User: An exposed tryptophan marks a site on the bromodomain of human bromodomain testis-specific protein. How does this nanobody meet it?

Target: RLTNQLQYLQKVVLKDLWKHSFSWPFQRPVDAVKLQLPDYYTIIKNPMDLNTIKKRLENKYYAKASECIEDFNTMFSNCYLYNKPGDDIVLMAQALEKLFMQKLSQM

Starting nanobody: EVQLVESGGGVVQPGRSLRLSCAASGFTISEYIMHWVRQAPGKGLEWIGNIQEDGTTFYNPSLKSLVTISRDDSTNTLYLQMNSLRAEDTAIYYCARGAPGAGMVSIFRAMDSWGKGTLVTVSS

Here is the predicted structure of the unmutated complex.
């Protein structure tokens, strides 16, 4: 049963998020050095992104679906914590999170 | 030195099409995410879309049916095709290079090099 939920997260949820028009900023880890964001790792203690989740799913890192769901939620929460309400990236994250929640409700 | 030079702007009538070019030098455009951004008079920046290193494109949903982004790796040139132009498409159009690893921060802060822009005026 957990394997089926993890397969749904990989084959449906991640797949649909990845192709969303607003997913491209979330498809790679933040590189705070190259982006000149000296406070990023002070504020964000648990960086997360869609590629890390993809690799964790591919490598069977998760023991259960709730661990994977927590990583998705961490990714969204990091964006909301580091940025300001109304910022373009926050609006994009909100759209992705809405799709994520819709797909989760069908699991 | 990294340079991006837009061209192809000008005055065009509503309903017409226009192709903008962005000549890149100092780097290989297929190694970066490349973006088009515009700024209408008195407005903030609006992201139009991008093309990924592997050629995959993403577009602002409000513009998706009106624009096409492409790249010619042999000439190191980025293109923006705009169709059915309207008065509200009047803007300065910029190309920009995406910084590597630019996840989950402001879209425009994730762009480390910008051209100076080319003005498109849609007017009868």
């Amino acid at each position: 049963r957990l394997t089926n939920q993890l397969q749904y997260l990989q084959k449906v949820v991640l797949k649909d998020l990845w192709k969303h028009s607003f997913s491209w900023p979330f498809q790679r880890p933040v590189d705070a050095v190259k982006l000149q964001l000296p406070d990023y790792y002070t504020i964000i203690k648990n960086p997360m992104d869609l590629n890390t989740i993809k690799k964790r799913l591919e490598n069977k890192y998760y023991a259960k679906a709730s661990e994977c769901i927590e990583d998705f939620n961490t990714m969204f929460s990091n964006c909301y914590l580091y940025n300001k309400p109304g910022d373009d990236i926050v609006l994009m994250a909100q759209a992705l999170e809405k799709l994520f929640m819709q797909k989760l409700s069908q699991m | 030195e990294v340079q991006l030079v837009e061209s192809g702007g000008g005055v065009v009538q509503p309903g017409r099409s226009l192709r903008l070019s962005c000549a890149a030098s100092g780097f290989t455009i297929s190694e970066y995410i490349m973006h088009w951004v515009r700024q209408a008079p008195g407005k903030g920046l609006e992201w139009i879309g991008n093309i990924q290193e592997d050629g995959t494109t993403f577009y602002n949903p409000s513009l998706k049916s009106l624009v096409t982004i492409s790249r010619d790796d042999s000439t190191n040139t980025l293109y923006l095709q705009m169709n059915s132009l309207r008065a509200e498409d009047t803007a300065i159009y910029y190309c920009a290079r995406g910084a590597p690893g630019a996840g989950m921060v402001s879209i425009f802060r994730a762009m480390d090099s910008w051209g100076k822009g080319t003005l498109v005026t849609v007017s009868s």

Advisor: All structures and binding effects here are computed, not measured. Numbering runs sequentially along each chain. The target's Trp24 lies against the binder's His35 (CDR1), Trp47 (framework), Asn50 and Phe58 (CDR2), and Ile107 (CDR3). Binder Gln52 and Glu53 engage target Arg28, while binder Met104 reaches target Phe26, Val30 and Asp49. Each mutant is compared with the parent, the best binder so far.

User: Characterise the effect of Ile33 to Met with Pro100 to Lys.

Advisor: Neutral: predicted binding is essentially unaltered, so the parent stays. In CDR1, residue 33 shifts from target Arg28 to Trp24. In CDR3, lysine rests against target Lys34, as proline does. The separate effects are unresolved.

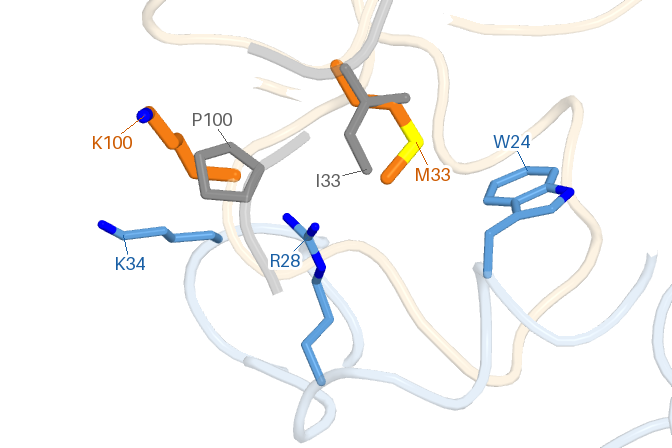
Ile33 to Met and Pro100 to Lys, with old side chains gray, new ones orange, and target Trp24, Arg28 and Lys34 blue. Here and below, any dashes link polar atoms that lie close in one sampled model; some don't hold up in repeat predictions, and the text doesn't count them.

User: Does Phe58 to Gln sacrifice binding strength?

Advisor: Yes, predicted strength drops. Glutamine keeps the ring's contacts with target Ser21 and Trp24 but loses His20, suggesting that a flexible amide covers this patch poorly. Binder Gln52 also switches its hydrogen bond from target Arg28 to Gln27.

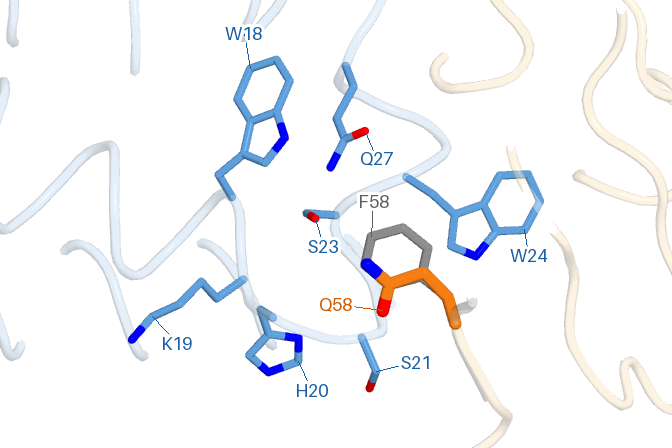
Phe58 to Gln beside target His20, Ser21, Trp24 and Gln27.

User: Does Met104 to Ile make the nanobody bind better?

Advisor: No, modelled binding stays about the same, and methionine is retained. The branched chain trades target Phe26 and Asp49 for neighbours including Tyr40, Ile44 and Tyr82. Its backbone hydrogen bond to target Asn83 survives, while that to Pro25 goes. New hydrophobic packing may offset the losses.

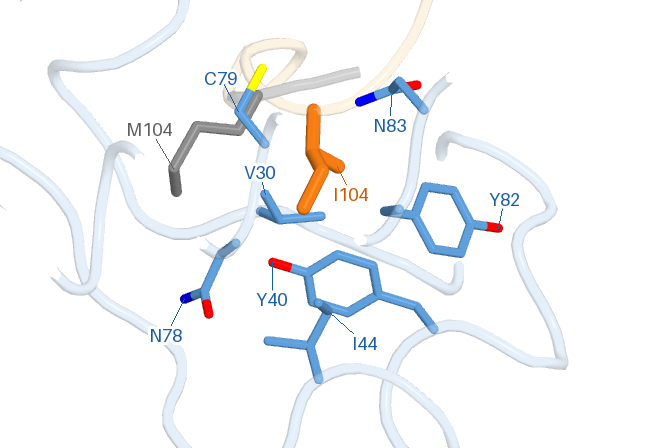
Met104 to Ile among target Val30, Tyr40, Ile44, Tyr82 and Asn83.

User: For Phe58 to His, which way does binding move, if at all?

Advisor: Downward: computed binding deteriorates. As with glutamine, contact with target His20 disappears and binder Gln52 turns from target Arg28 to Gln27. A smaller, more polar ring apparently cannot stand in for phenylalanine's.

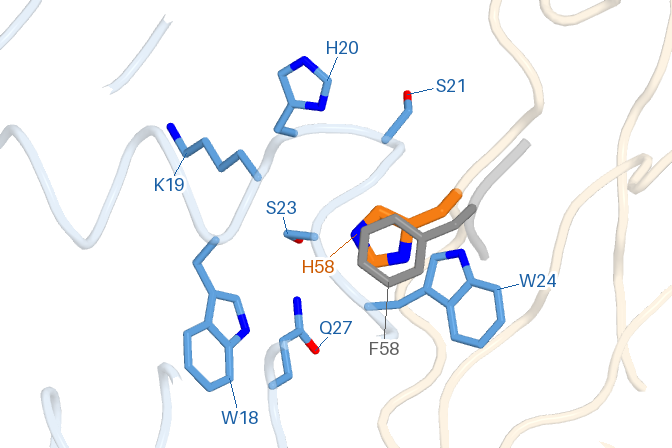
Phe58 to His beside target His20, Ser21, Trp24 and Gln27.

User: Pick the word for Gly103 to Met: stronger or weaker?

Advisor: Weaker, by prediction. This CDR3 glycine only grazes target Pro25, Arg28 and Val30, whereas methionine presses against them and extends to Met48 and Met75. However, binder Ile33 and Gln52 let go of target Arg28. Filling the space may push neighbouring loops out of position.

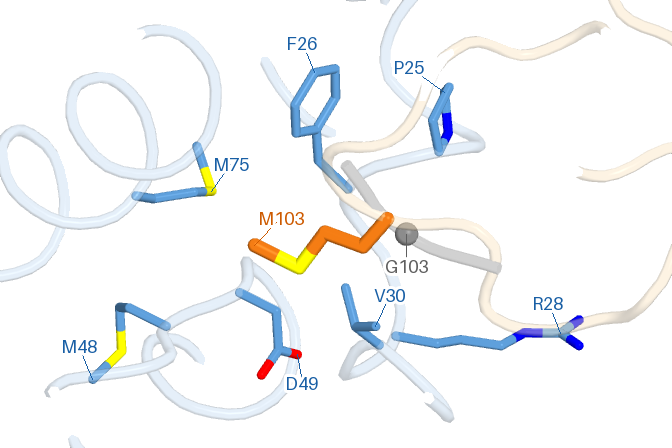
Gly103 to Met among target Pro25, Arg28, Val30, Met48 and Met75.

User: Does Gln52 to Asn with Ile107 to Leu outperform the parent?

Advisor: No, it is expected to underperform. The shorter Asn52 loses the hydrogen bond to target Arg28, and binder Glu53 loses its salt bridge there. Leucine still touches target Trp24, Asp88 and Met92, but without the backbone hydrogen bond to Asp88. Either edit could be responsible.

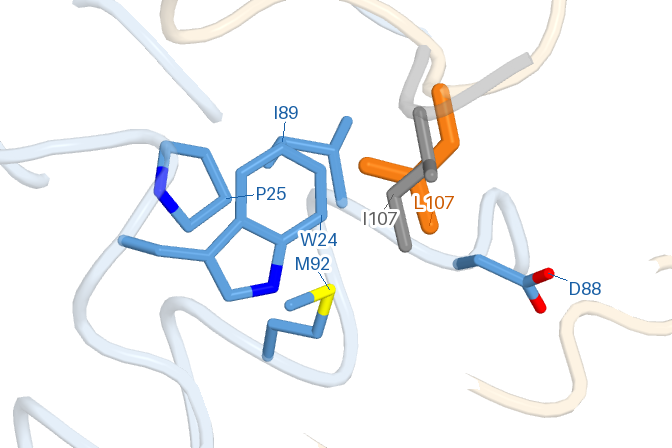
Ile107 to Leu near target Trp24, Asp88 and Met92.

User: How would you characterise His35 to Ala?

Advisor: Unfavourable: predicted binding suffers. Histidine leans on target Trp24, while alanine makes no lasting contact. Binder Ile33 now meets the tryptophan, but that seems a poor substitute for the missing ring.

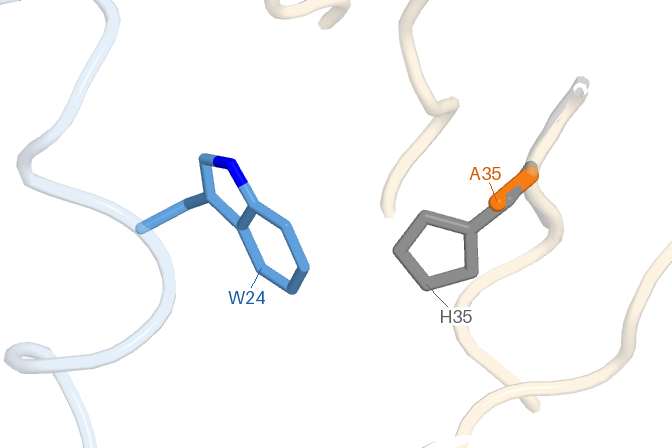
His35 to Ala beside target Trp24.

User: Does Phe58 to Tyr with Val105 to Thr cost binding strength?

Advisor: No, modelled strength improves, and this mutant becomes the parent. Tyrosine preserves the ring contacts with target His20, Ser21 and Trp24, adding hydrogen bonds to Gln27 and the backbone of Trp18. In CDR3, threonine gives up valine's packing against target Leu37 and Tyr82. Tyrosine's hydroxyl looks the likelier benefit, though this pair alone cannot establish that.

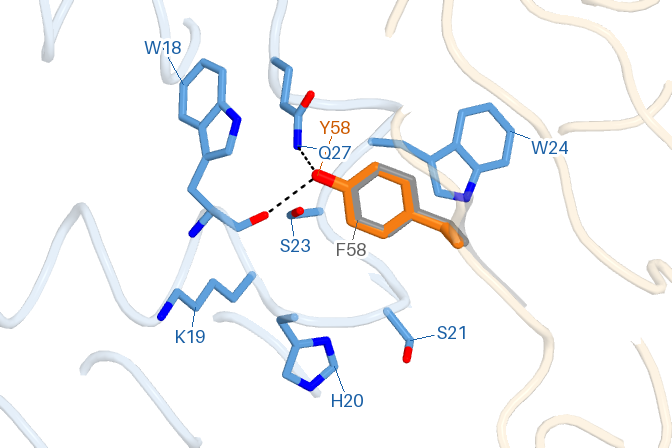
Phe58 to Tyr beside target Trp18, His20, Ser21, Trp24 and Gln27.

User: Does Met104 to Ile with Ile107 to Phe improve binding?

Advisor: No, it is predicted to bind far worse. Met104 only skims target Asn83 and Ile89 in this parent. Ile104 settles against target Trp24, Pro25, Leu35 and Ile89, quite unlike its earlier placement. Phe107 keeps target Trp24 and Met92, but binder Ser106 loses its hydrogen bond to target Asp88. The bulky ring may displace CDR3, although neither edit is isolated here.

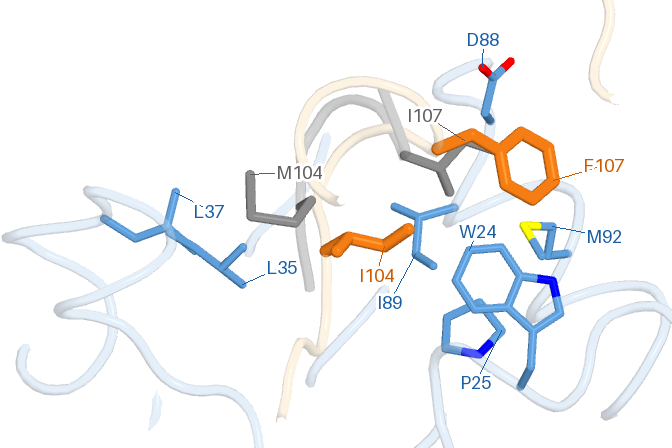
Met104 to Ile and Ile107 to Phe near target Trp24, Leu35, Ile89 and Met92.

User: For Ile107 to Tyr alone, what is the direction of any change?

Advisor: Sharply downward in computed binding. Tyrosine retains isoleucine's contacts with target Trp24 and Met92 and the backbone bond to Asp88, so the contacts don't explain the drop. Taken with the phenylalanine mutant, it suggests that large rings fit poorly here.

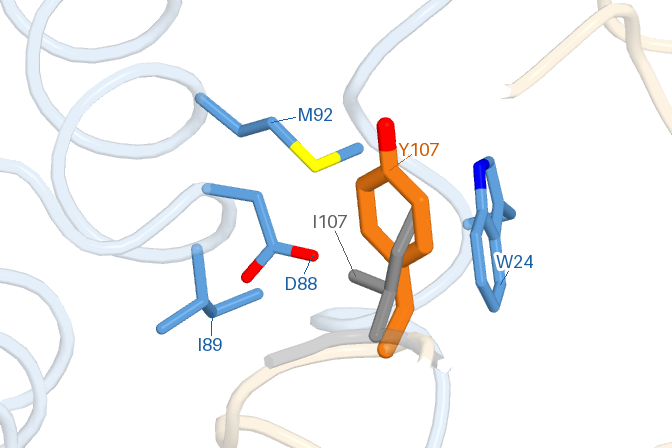
Ile107 to Tyr near target Trp24, Asp88, Ile89 and Met92.

User: Glu53 to Trp with Tyr59 to Glu: stronger or weaker?

Advisor: Weaker, in the predictions. Tryptophan forfeits the salt bridge to target Arg28 and finds no stable partner. Residue 59, also in CDR2, goes from brushing target Ser21 to making a backbone hydrogen bond with it. The lost charge pair is a plausible but unisolated cause.

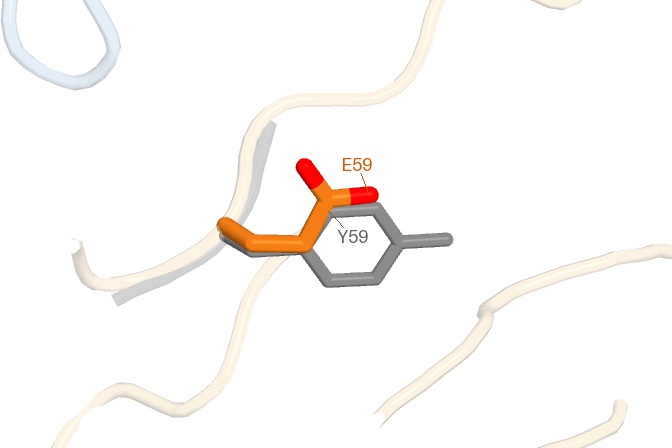
Tyr59 to Glu, with no target residue near enough to draw.

User: Does Thr105 to Val outperform the parent?

Advisor: Yes, slightly, in predicted binding, and it becomes the parent. Threonine sits loosely by target Asn83, Asp88 and Ile89, while valine regains hydrophobic contact with Leu37. This mutant differs from the start only by Tyr58, so the earlier gain belongs to tyrosine.

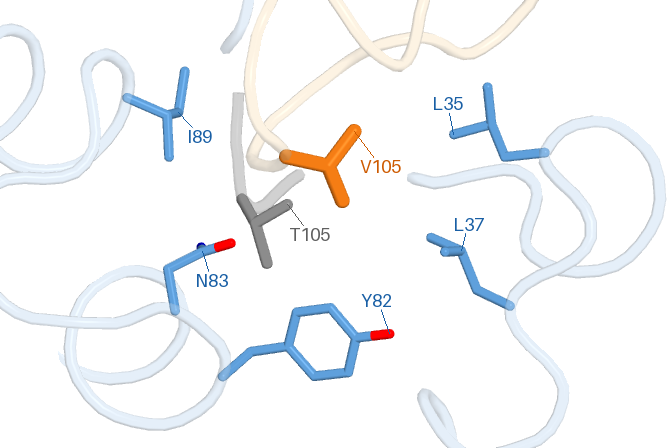
Thr105 to Val near target Leu37, Tyr82 and Asn83, with the old binder overlaid on the new pose.

User: What is the effect of Pro100 to Lys alone?

Advisor: Probably unfavourable: modelled binding seems to suffer, so proline stays. Proline lightly touches target Asp31, Lys34 and Leu35, whereas lysine lies against Lys34. Like charges or a looser loop might cost something, though the earlier pairing with Ile33 to Met shows no net penalty.

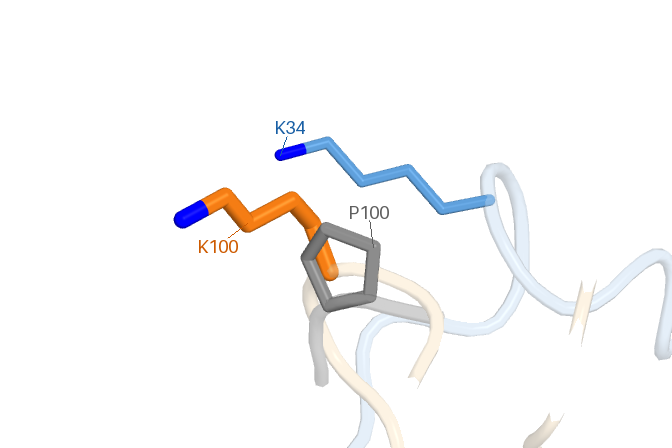
Pro100 to Lys beside target Lys34.

User: Does Ser106 to Pro sacrifice binding strength?

Advisor: No, predicted strength improves, making this the parent. Serine's hydrogen bond to target Asp88 gives way to packing against Asp87 and Ile89, and binder Met104 regains target Asp49. Proline's ring supplies nonpolar surface and may also hold CDR3 in a suitable shape.

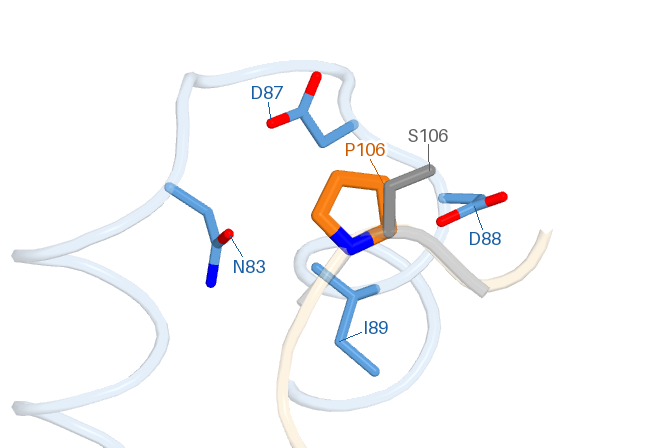
Ser106 to Pro near target Asp87, Asp88 and Ile89.

User: Does Met104 to Pro make it bind better?

Advisor: No, computed binding is about level, so the parent stands. Proline keeps target Phe26, Val30 and the backbone bond to Asn83, exchanging Asp49 for Ile89. This pocket appears to accept several nonpolar shapes.

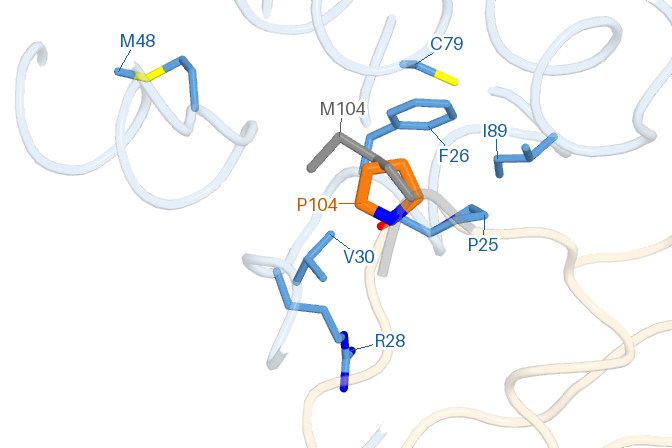
Met104 to Pro among target Phe26, Val30 and Ile89.

User: Which design is best overall?

Advisor: The one carrying Phe58 to Tyr and Ser106 to Pro. It is predicted to bind far better than the start, with a confidently modelled interface.

Final nanobody: EVQLVESGGGVVQPGRSLRLSCAASGFTISEYIMHWVRQAPGKGLEWIGNIQEDGTTYYNPSLKSLVTISRDDSTNTLYLQMNSLRAEDTAIYYCARGAPGAGMVPIFRAMDSWGKGTLVTVSS

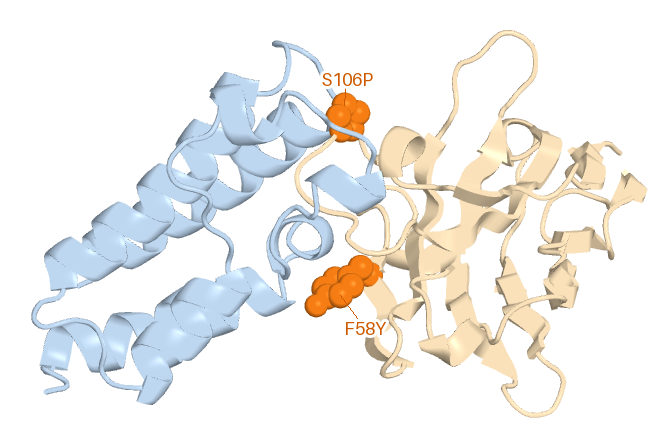
The final complex, target pale blue and binder pale orange, with binder Tyr58 and Pro106 as orange spheres.

User: What does this target want from a binder?

Advisor: The predictions favour surrounding target Trp24 with binder His35, Trp47, Tyr58 and Ile107. Position 58 does best with tyrosine, whose ring covers target His20 while its hydroxyl finds polar partners. Target Arg28 appears to want the reach of binder Gln52 and the negative charge of Glu53, though that evidence comes from paired edits.

In the binder's CDR3, they favour glycine at 103, proline at 106, isoleucine at 107 and, slightly, valine over threonine at 105. Position 104 tolerates isoleucine or proline as single edits, each keeping the backbone bond to target Asn83.

They argue against alanine at binder position 35, glutamine or histidine at 58, methionine at 103, aromatic rings at 107 and probably lysine at 100. Added contacts seem to help most when the hold on target Trp24 and Arg28 survives.